# Fitting a nanobody to ribosomal protein uS17

A surface crowded with arginines and lysines, with greasy side chains scattered among them, poses a double problem. A binder must cover the nonpolar patches without stranding nearby charges away from water or a partner. Here that surface is formed by strands and loops of uS17, a protein of the bacterial small ribosomal subunit.

Target sequence: MSERGFNRTIKGVVVSNKMDKTIVIRAERLVKHPVFHKYTRKHVKYMVHDEKNECKVGDTVIVMESRPLSRLKRWRMLRIVAKAE

Starting nanobody: QVQLVETGGGLVQAGGSLRLSCAASGSISNILLVGWFRQAPGKEREFVATIAWYGDITYYADSVKGRFTISRDNGKNMVYLQMHSLKPEDTAIYYCAAKTNDRVDDDRSYDYWGQGTQVTVSS

In silico complex, binder last:
């Protein structure tokens, strides 16, 4: 039986990179409807630490949950998997 | 597919040191994180440490912080867990696990697991 790890990862698209070492990504989450037992898709934005300022709007990235870097930054840039055109 | 093989376990006295190794093979370009987990007898498997395959990101469980160091050598496709100041409560089977970008959903799951290596710390 597999064990869940400590740190979550999510995939999302960069929607803002205006702040130093900080990007905002948009990701989808599947949320189970408690009555109909069906999953629905919700879009959620996350504030992500990008230490190297390497991300651009439109990049597809994978980010990793971290201990809070600030009140709003609980995620770190892990990998760019597709660059914007 | 990623295959993981742990080595380096054994019997050691309290206060001693061991280095565990995890050899990765297969589709290693898909690896995002490699982590170490452990399971003591009668307990749930617990997180020990994780390292990003790319970049310099590491995290440690509070119980091992300052005593254990996770590192990698991507030239050899290896991840290491250097353990110092070992205590009897560190006795467990230690598992190497990989999280890959083969999954699209947000979760804490690690996708591939080794068979584990026993670490026994005597008092």
């Amino acid at each position: 039986m597999s064990e869940r790890g400590f740190n979550r990862t999510i995939k999302g698209v960069v929607v803002s990179n205006k702040m130093d070492k900080t990007i905002v990504i948009r990701a989808e989450r599947l949320v189970k409807h408690p009555v109909f037992h069906k999953y629905t898709r919700k879009h959620v934005k996350y504030m992500v630490h990008d230490e190297k300022n390497e991300c651009k709007v439109g990049d597809t990235v994978i980010v990793m949950e971290s201990r809070p870097l600030s009140r709003l930054k609980r995620w770190r840039m892990l990998r760019i998997v597709a660059k914007a055109e | 597919q990623v295959q993981l093989v742990e080595t380096g376990g054994g019997l050691v006295q309290a206060g001693g040191s061991l280095r565990l190794s995890c050899a990765a093979s297969g589709s290693i370009s898909n690896i995002l994180l490699v982590g170490w987990f452990r399971q003591a007898p009668g307990k749930e498997r617990e997180f020990v440490a994780t390292i990003a395959w790319y970049g310099d990101i590491t995290y440690y469980a509070d119980s091992v912080k300052g005593r254990f160091t996770i590192s990698r050598d991507n030239g050899k496709n290896m991840v290491y867990l250097q353990m110092h100041s070992l205590k009897p409560e560190d006795t467990a089977i230690y598992y190497c696990a990989a999280k890959t970008n083969d999954r699209v959903d947000d979760d804490r799951s690690y996708d591939y697991w080794g068979q584990g290596t026993q670490v026994t710390v005597s008092s």

Every structure and binding effect described here comes from computation, not experiment. Residues are numbered sequentially along each chain, not by an antibody scheme. All mutations are in the nanobody, and each trial is built on and compared with the running best.

## CDR2 and the middle of CDR3

Trial 1 changes tyrosine 54 to glutamate in CDR2. The starting design has no reliable pose, so the tyrosine has no known partner. Predicted binding is stronger, and the variant becomes the running best. Glu54 forms a salt bridge with target Arg79, which plausibly helps settle the nanobody in one place.

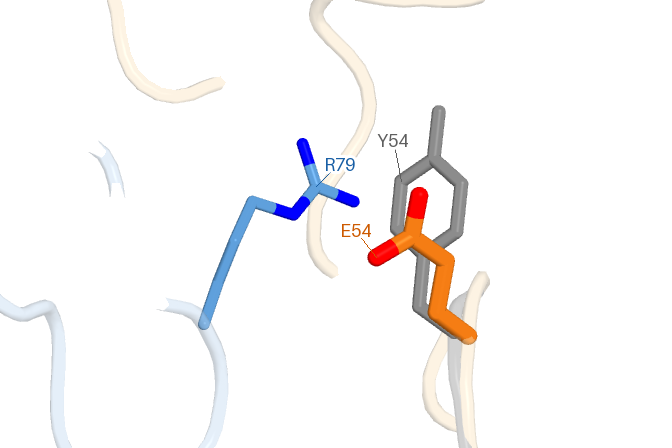
Tyrosine 54 to glutamate beside target Arg79, with the old side chain gray, the new one orange and target residues blue. These views use one predicted model apiece and draw its polar contacts as dashes; only those that persist from model to model count as bonds in the text.

Trial 2 combines tyrosine 59 to histidine in CDR2 with aspartate 106 to serine in CDR3. The tyrosine rests on target Phe6, Met64 and Ser66, and the aspartate pairs with target Arg29. The pair gives weaker predicted binding and is dropped. No dependable pose remains, and either lost interaction could be responsible.

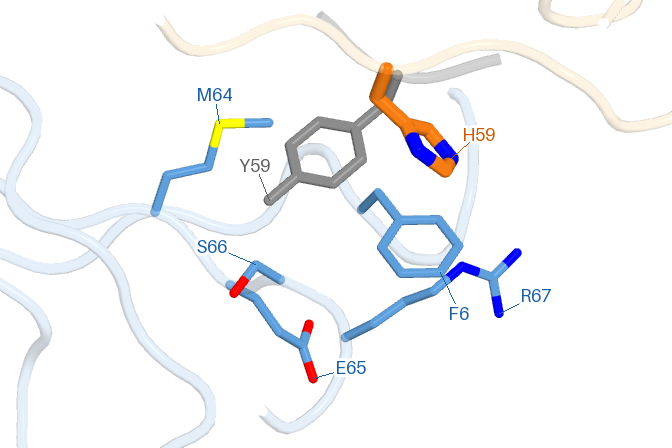
Tyrosine 59 to histidine, with target Phe6, Met64, Ser66 and Arg67.

Trial 3 takes aspartate 105 to asparagine, at a CDR3 position that only grazes target Thr9. Predicted binding is essentially unchanged, so aspartate stays. The asparagine grazes Thr9 too, suggesting that charge matters little here.

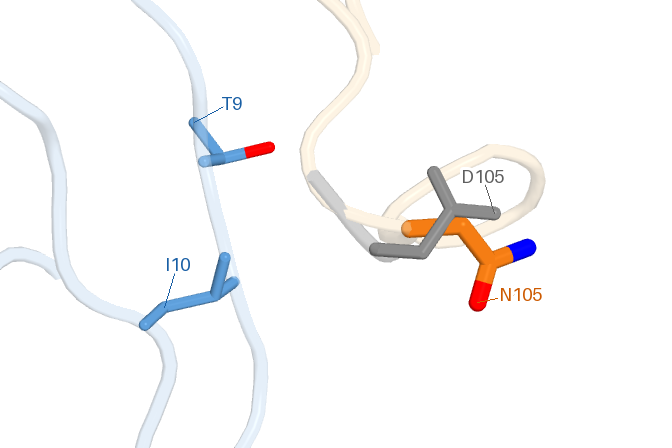
Aspartate 105 to asparagine, near target Thr9 and Ile10.

Trial 4 turns aspartate 106 to histidine, altering the partner of target Arg29. Predicted binding holds level, and the mutation is not kept. His106 lies against target Ile10 and makes a backbone-to-backbone hydrogen bond with Thr9, while nanobody Phe47 leaves target Phe6. The salt bridge appears replaceable.

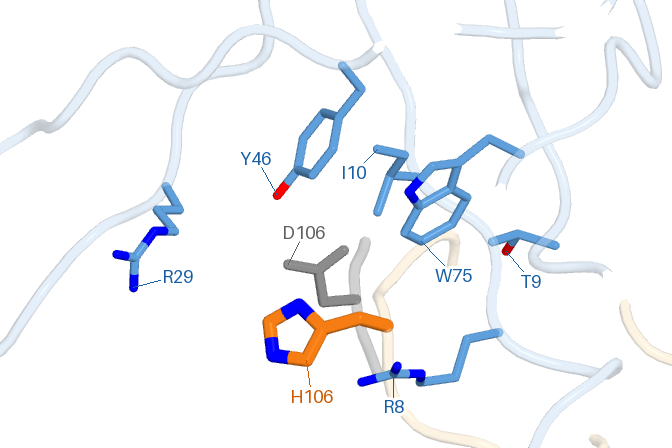
Aspartate 106 to histidine, with target Thr9, Ile10 and Arg29.

Trial 5 mutates glycine 55 to arginine, where CDR2 has no persistent target contact. The result is stronger predicted binding and a new running best. Arg55 bridges to the target's own Glu54 and lies on its Leu78, while nanobody Phe47 gains contact with target Gly5. Arginine offers both a charged tip and a nonpolar stem, and these apparently outweigh the nearby positive charge of target Lys52.

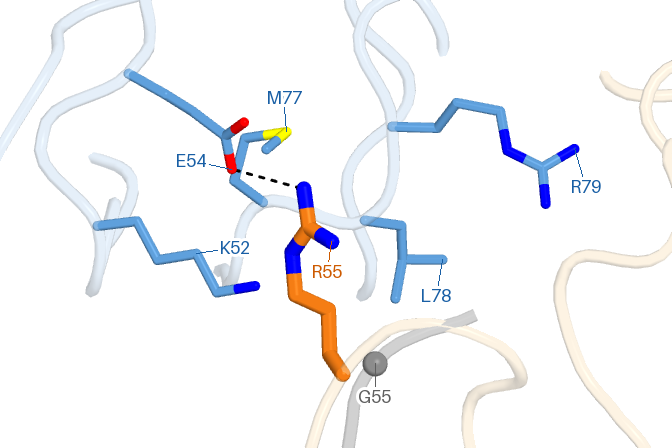
Glycine 55 to arginine, with target Lys52, Glu54 and Leu78.

Trial 6 makes three CDR3 mutations: threonine 100 to valine, aspartate 106 to leucine and aspartate 111 to valine. None of the old residues holds a steady target contact in the current model. Predicted binding is stronger, and all three carry forward.

The pose shifts. Leu106 meets target Val81, Val111 meets target Phe6, and Val100 makes no lasting contact. Nanobody Leu33, Ala97 and Lys99 also gather around Phe6, while Phe47 leaves it and Val104 leaves target Ile10 and Ile62. Trading unpaired acids for nonpolar packing probably helps, though no single mutation can take the credit.

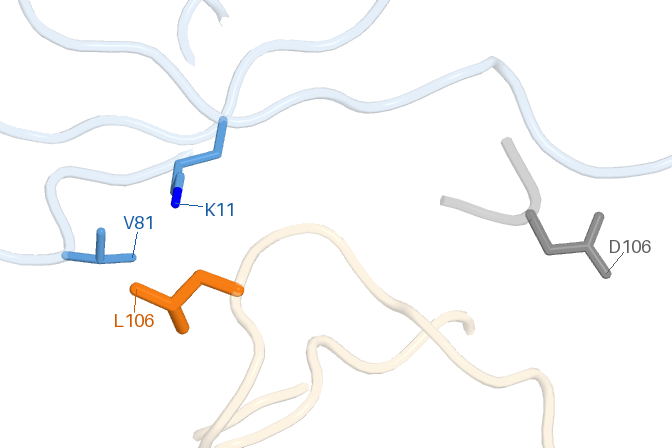
Aspartate 106 to leucine near target Lys11 and Val81, with the old binder laid onto the new pose.

## Where CDR1 and CDR2 meet the strands

Trial 7 brings together leucine 33 to glutamine in CDR1, with alanine 52 to glycine and glutamate 54 to tyrosine in CDR2. Leu33 contacts target Phe6, Met64 and Leu78, Ala52 brushes Leu78, and Glu54 pairs with Arg79. Predicted binding is far weaker, and the set is discarded. The model finds no convincing pose, perhaps because a nonpolar contact turns polar just as a salt bridge disappears.

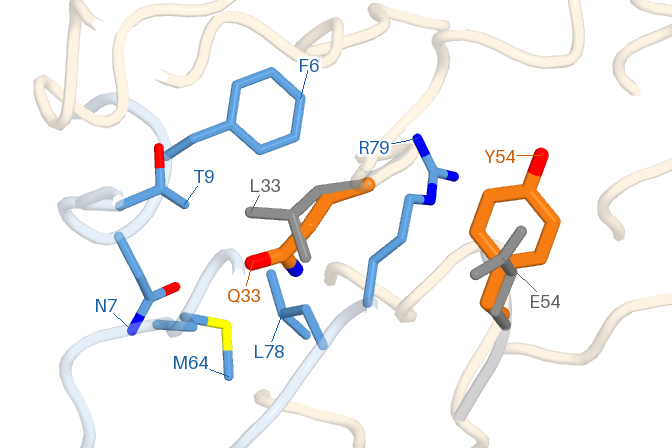
Leucine 33 to glutamine and glutamate 54 to tyrosine, laid onto the earlier pose, with target Phe6, Met64, Leu78 and Arg79.

Trial 8 pairs leucine 32 to isoleucine with arginine 55 to glutamine. The CDR1 leucine sits on target Ile62 and Arg79, and the arginine engages target Glu54 and Leu78. Little changes in predicted binding, so the running best stands. Ile32 touches target Thr9 and Arg79, while Gln55 hydrogen-bonds to target Glu54 and lies along Met77 and Leu78. A long polar side chain may therefore suffice at 55, even without charge.

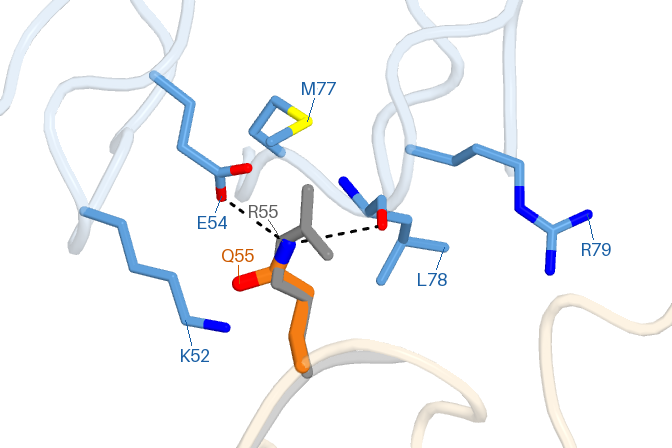
Arginine 55 to glutamine, with target Glu54, Met77 and Leu78.

Trial 9 tests leucine 33 to isoleucine, glutamate 54 to tyrosine and leucine 106 to proline. The old residues contact, respectively, the target's Phe6–Met64–Leu78 patch, Arg79 and Val81. Predicted binding comes out weaker, and none is retained. Ile33 no longer reaches Leu78, Tyr54 leans on Arg79 without a salt bridge, and Pro106 touches target Lys11. Nanobody Ile31 and Leu32 also lose Arg79, and Asp107 loses its packing on Lys11. The loosened hold on Arg79 is one likely cause.

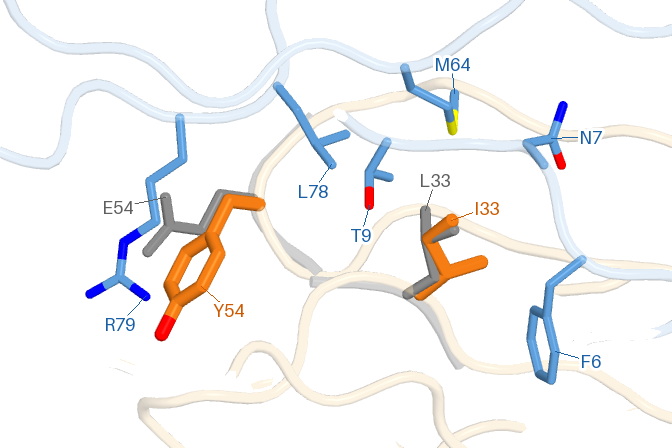
Leucine 33 to isoleucine and glutamate 54 to tyrosine, with target Phe6, Met64, Leu78 and Arg79.

Trial 10 changes tyrosine 59 to aspartate and, in CDR3, asparagine 101 to isoleucine. The tyrosine now contacts target Met64 and hydrogen-bonds to Ser66, while the asparagine lies on target Ile62. Together they give stronger predicted binding and join the running best. Asp59 forms a salt bridge with target Arg67 and Ile101 stays on Ile62, although nanobody Ile57 leaves Met64. Either match, acid to base or nonpolar to nonpolar, could explain the gain.

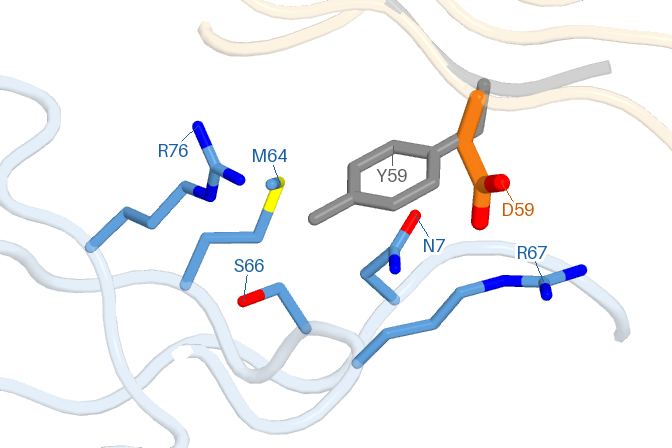
Tyrosine 59 to aspartate, with target Met64, Ser66 and Arg67.

## Around target Phe6 and the flanking contacts

Trial 11 introduces leucine 33 to histidine, glycine 35 to aspartate and alanine 52 to valine. Leu33 occupies its nonpolar patch, Gly35 in CDR1 skims target Phe6, and Ala52 skims target Leu78. This time predicted binding is much weaker, and the variant is rejected. With no trustworthy pose to inspect, polar groups beside Phe6 and crowding at two small positions are only possible explanations.

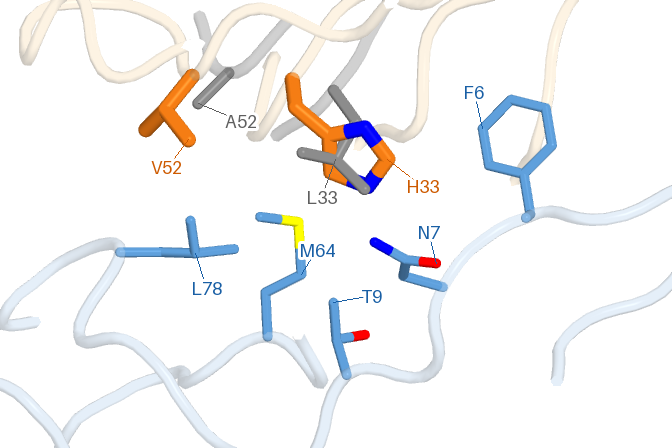
Leucine 33 to histidine and alanine 52 to valine, with target Phe6, Met64 and Leu78.

Trial 12 tries serine 29 to isoleucine in CDR1 and tyrosine 110 to isoleucine in CDR3. Ser29 hydrogen-bonds to target Arg79 through its backbone, and Tyr110 has no regular partner. Predicted binding stays about the same, and neither is adopted. Ile29 keeps the bond, which needs no particular side chain, and Ile110 finds no partner. Elsewhere, nanobody Ile57 regains target Met64, while packing on target Phe6, Val81 and Lys11 thins.

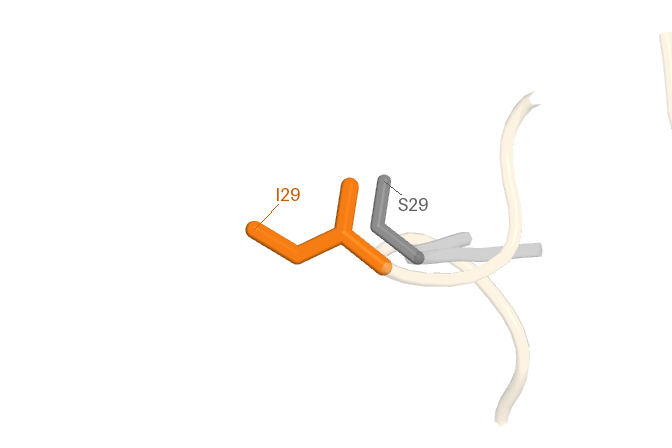
Serine 29 to isoleucine, with no target residue close enough to be drawn.

Trial 13 converts aspartate 107 to glutamate, at a CDR3 position that packs and forms a salt bridge with target Lys11. There is no appreciable change in predicted binding, so aspartate remains. Glutamate preserves both interactions, presumably because the flexible lysine accommodates either length.

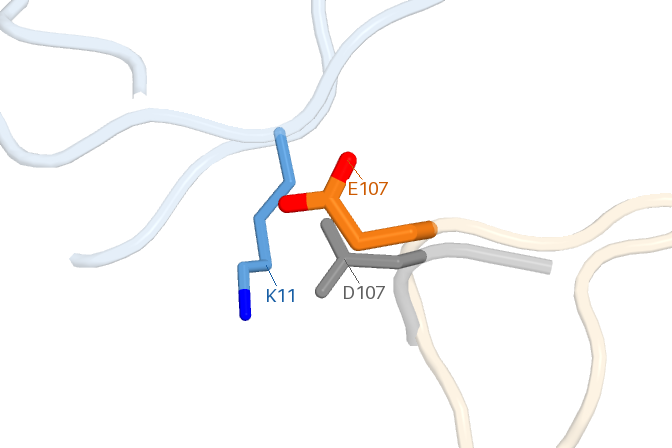
Aspartate 107 to glutamate, beside target Lys11.

Trial 14 combines glycine 35 to asparagine, alanine 97 to threonine and tyrosine 110 to leucine. Gly35 skims target Phe6, Ala97 in CDR3 rests against it, and Tyr110 lacks steady contact. Weaker predicted binding follows, and the running best is unchanged. Asn35 touches target Gly5, but Thr97 and Leu110 have no stable partner, and nanobody Leu33, Thr50 and Lys99 all lose Phe6. Larger residues at 35 and 97 may displace the ring, a loss that new contacts with target Arg4 and Leu78 apparently cannot offset.

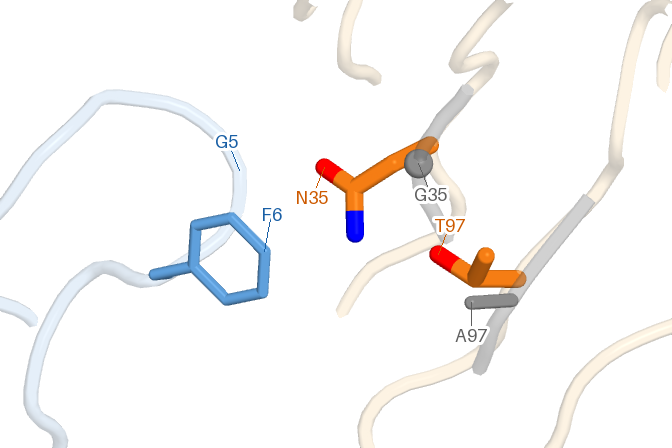
Glycine 35 to asparagine and alanine 97 to threonine, with target Gly5 and Phe6.

Trial 15 joins isoleucine 31 to proline with leucine 32 to isoleucine. The backbone of Ile31 hydrogen-bonds to target Arg79, and Leu32 contacts target Ile62 and Arg79. Predicted binding is comparable, and neither mutation is kept. Pro31 retains the bond, Ile32 adds contact with target Leu78, and nanobody Asn30 replaces Ser29 as a partner of Arg79. The loop seems able to hold that arginine in several ways.

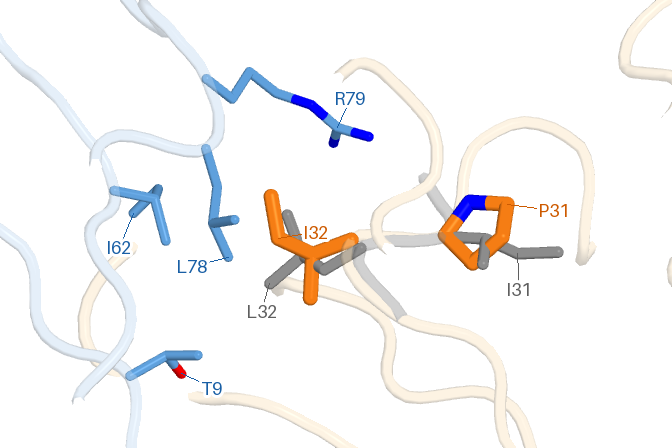
Isoleucine 31 to proline and leucine 32 to isoleucine, with target Ile62, Leu78 and Arg79.

Trial 16 makes the mutations leucine 32 to proline, leucine 33 to valine and tryptophan 53 to tyrosine. The leucines span target Ile62, Arg79, Phe6, Met64 and Leu78, while Trp53 in CDR2 only brushes Arg79. Predicted binding is far weaker, so all are dropped. No credible pose emerges. Shortening both leucines may remove too much packing, and proline could distort the loop.

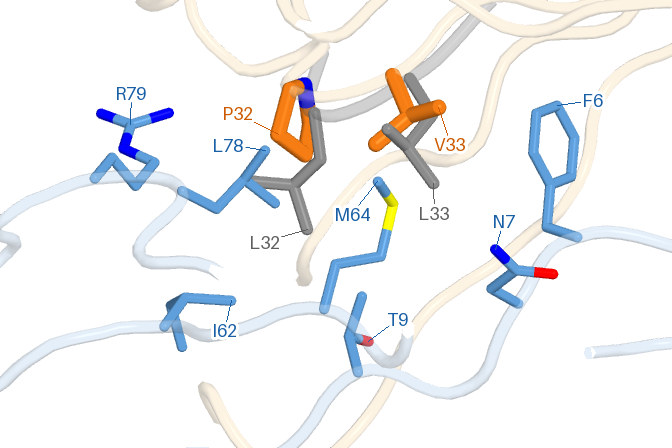
Leucine 32 to proline and leucine 33 to valine, with target Phe6, Ile62, Met64, Leu78 and Arg79.

## What this surface asks of a binder

The best design overall comes from trial 10 and carries Glu54, Arg55, Asp59, Val100, Ile101, Leu106 and Val111. Its predicted binding is far stronger than that of the starting nanobody, though the modelled interface is only moderately certain.

Final nanobody: QVQLVETGGGLVQAGGSLRLSCAASGSISNILLVGWFRQAPGKEREFVATIAWERDITDYADSVKGRFTISRDNGKNMVYLQMHSLKPEDTAIYYCAAKVIDRVDLDRSYVYWGQGTQVTVSS

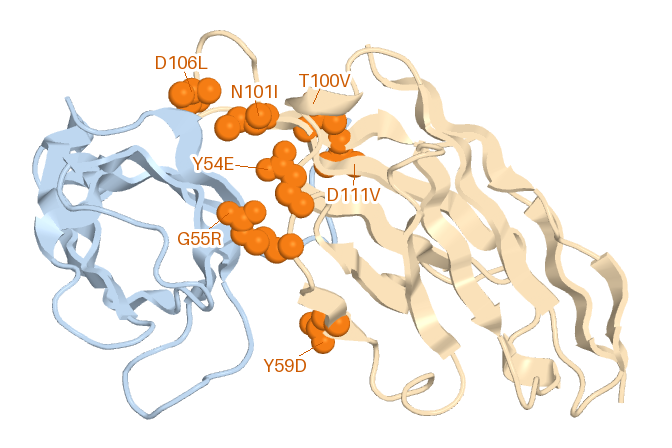
The whole final complex, with the target pale blue, the binder pale orange and side chains that differ from the start as orange spheres.

The predictions favor a close nonpolar fit around target Phe6, supplied by nanobody Leu33, Phe37, Thr50, Ala97, the stem of Lys99 and Val111. Leu32 and Ile101 extend this cover to target Ile62, and Leu106 to Val81.

Around that core, they favor acids facing the target's bases: nanobody Glu54 at Arg79, Asp59 and framework Asp62 at Arg67, and either acid at 107 beside Lys11. CDR1 also holds Arg79 through its backbone. Position 55 suits a long side chain able to lie on target Leu78 and bond with target Glu54.

The changes to avoid are replacing Leu33, enlarging Gly35 or Ala97, and returning position 54 to tyrosine. Each accompanies weaker predicted binding, though always alongside other mutations, so the individual costs remain uncertain.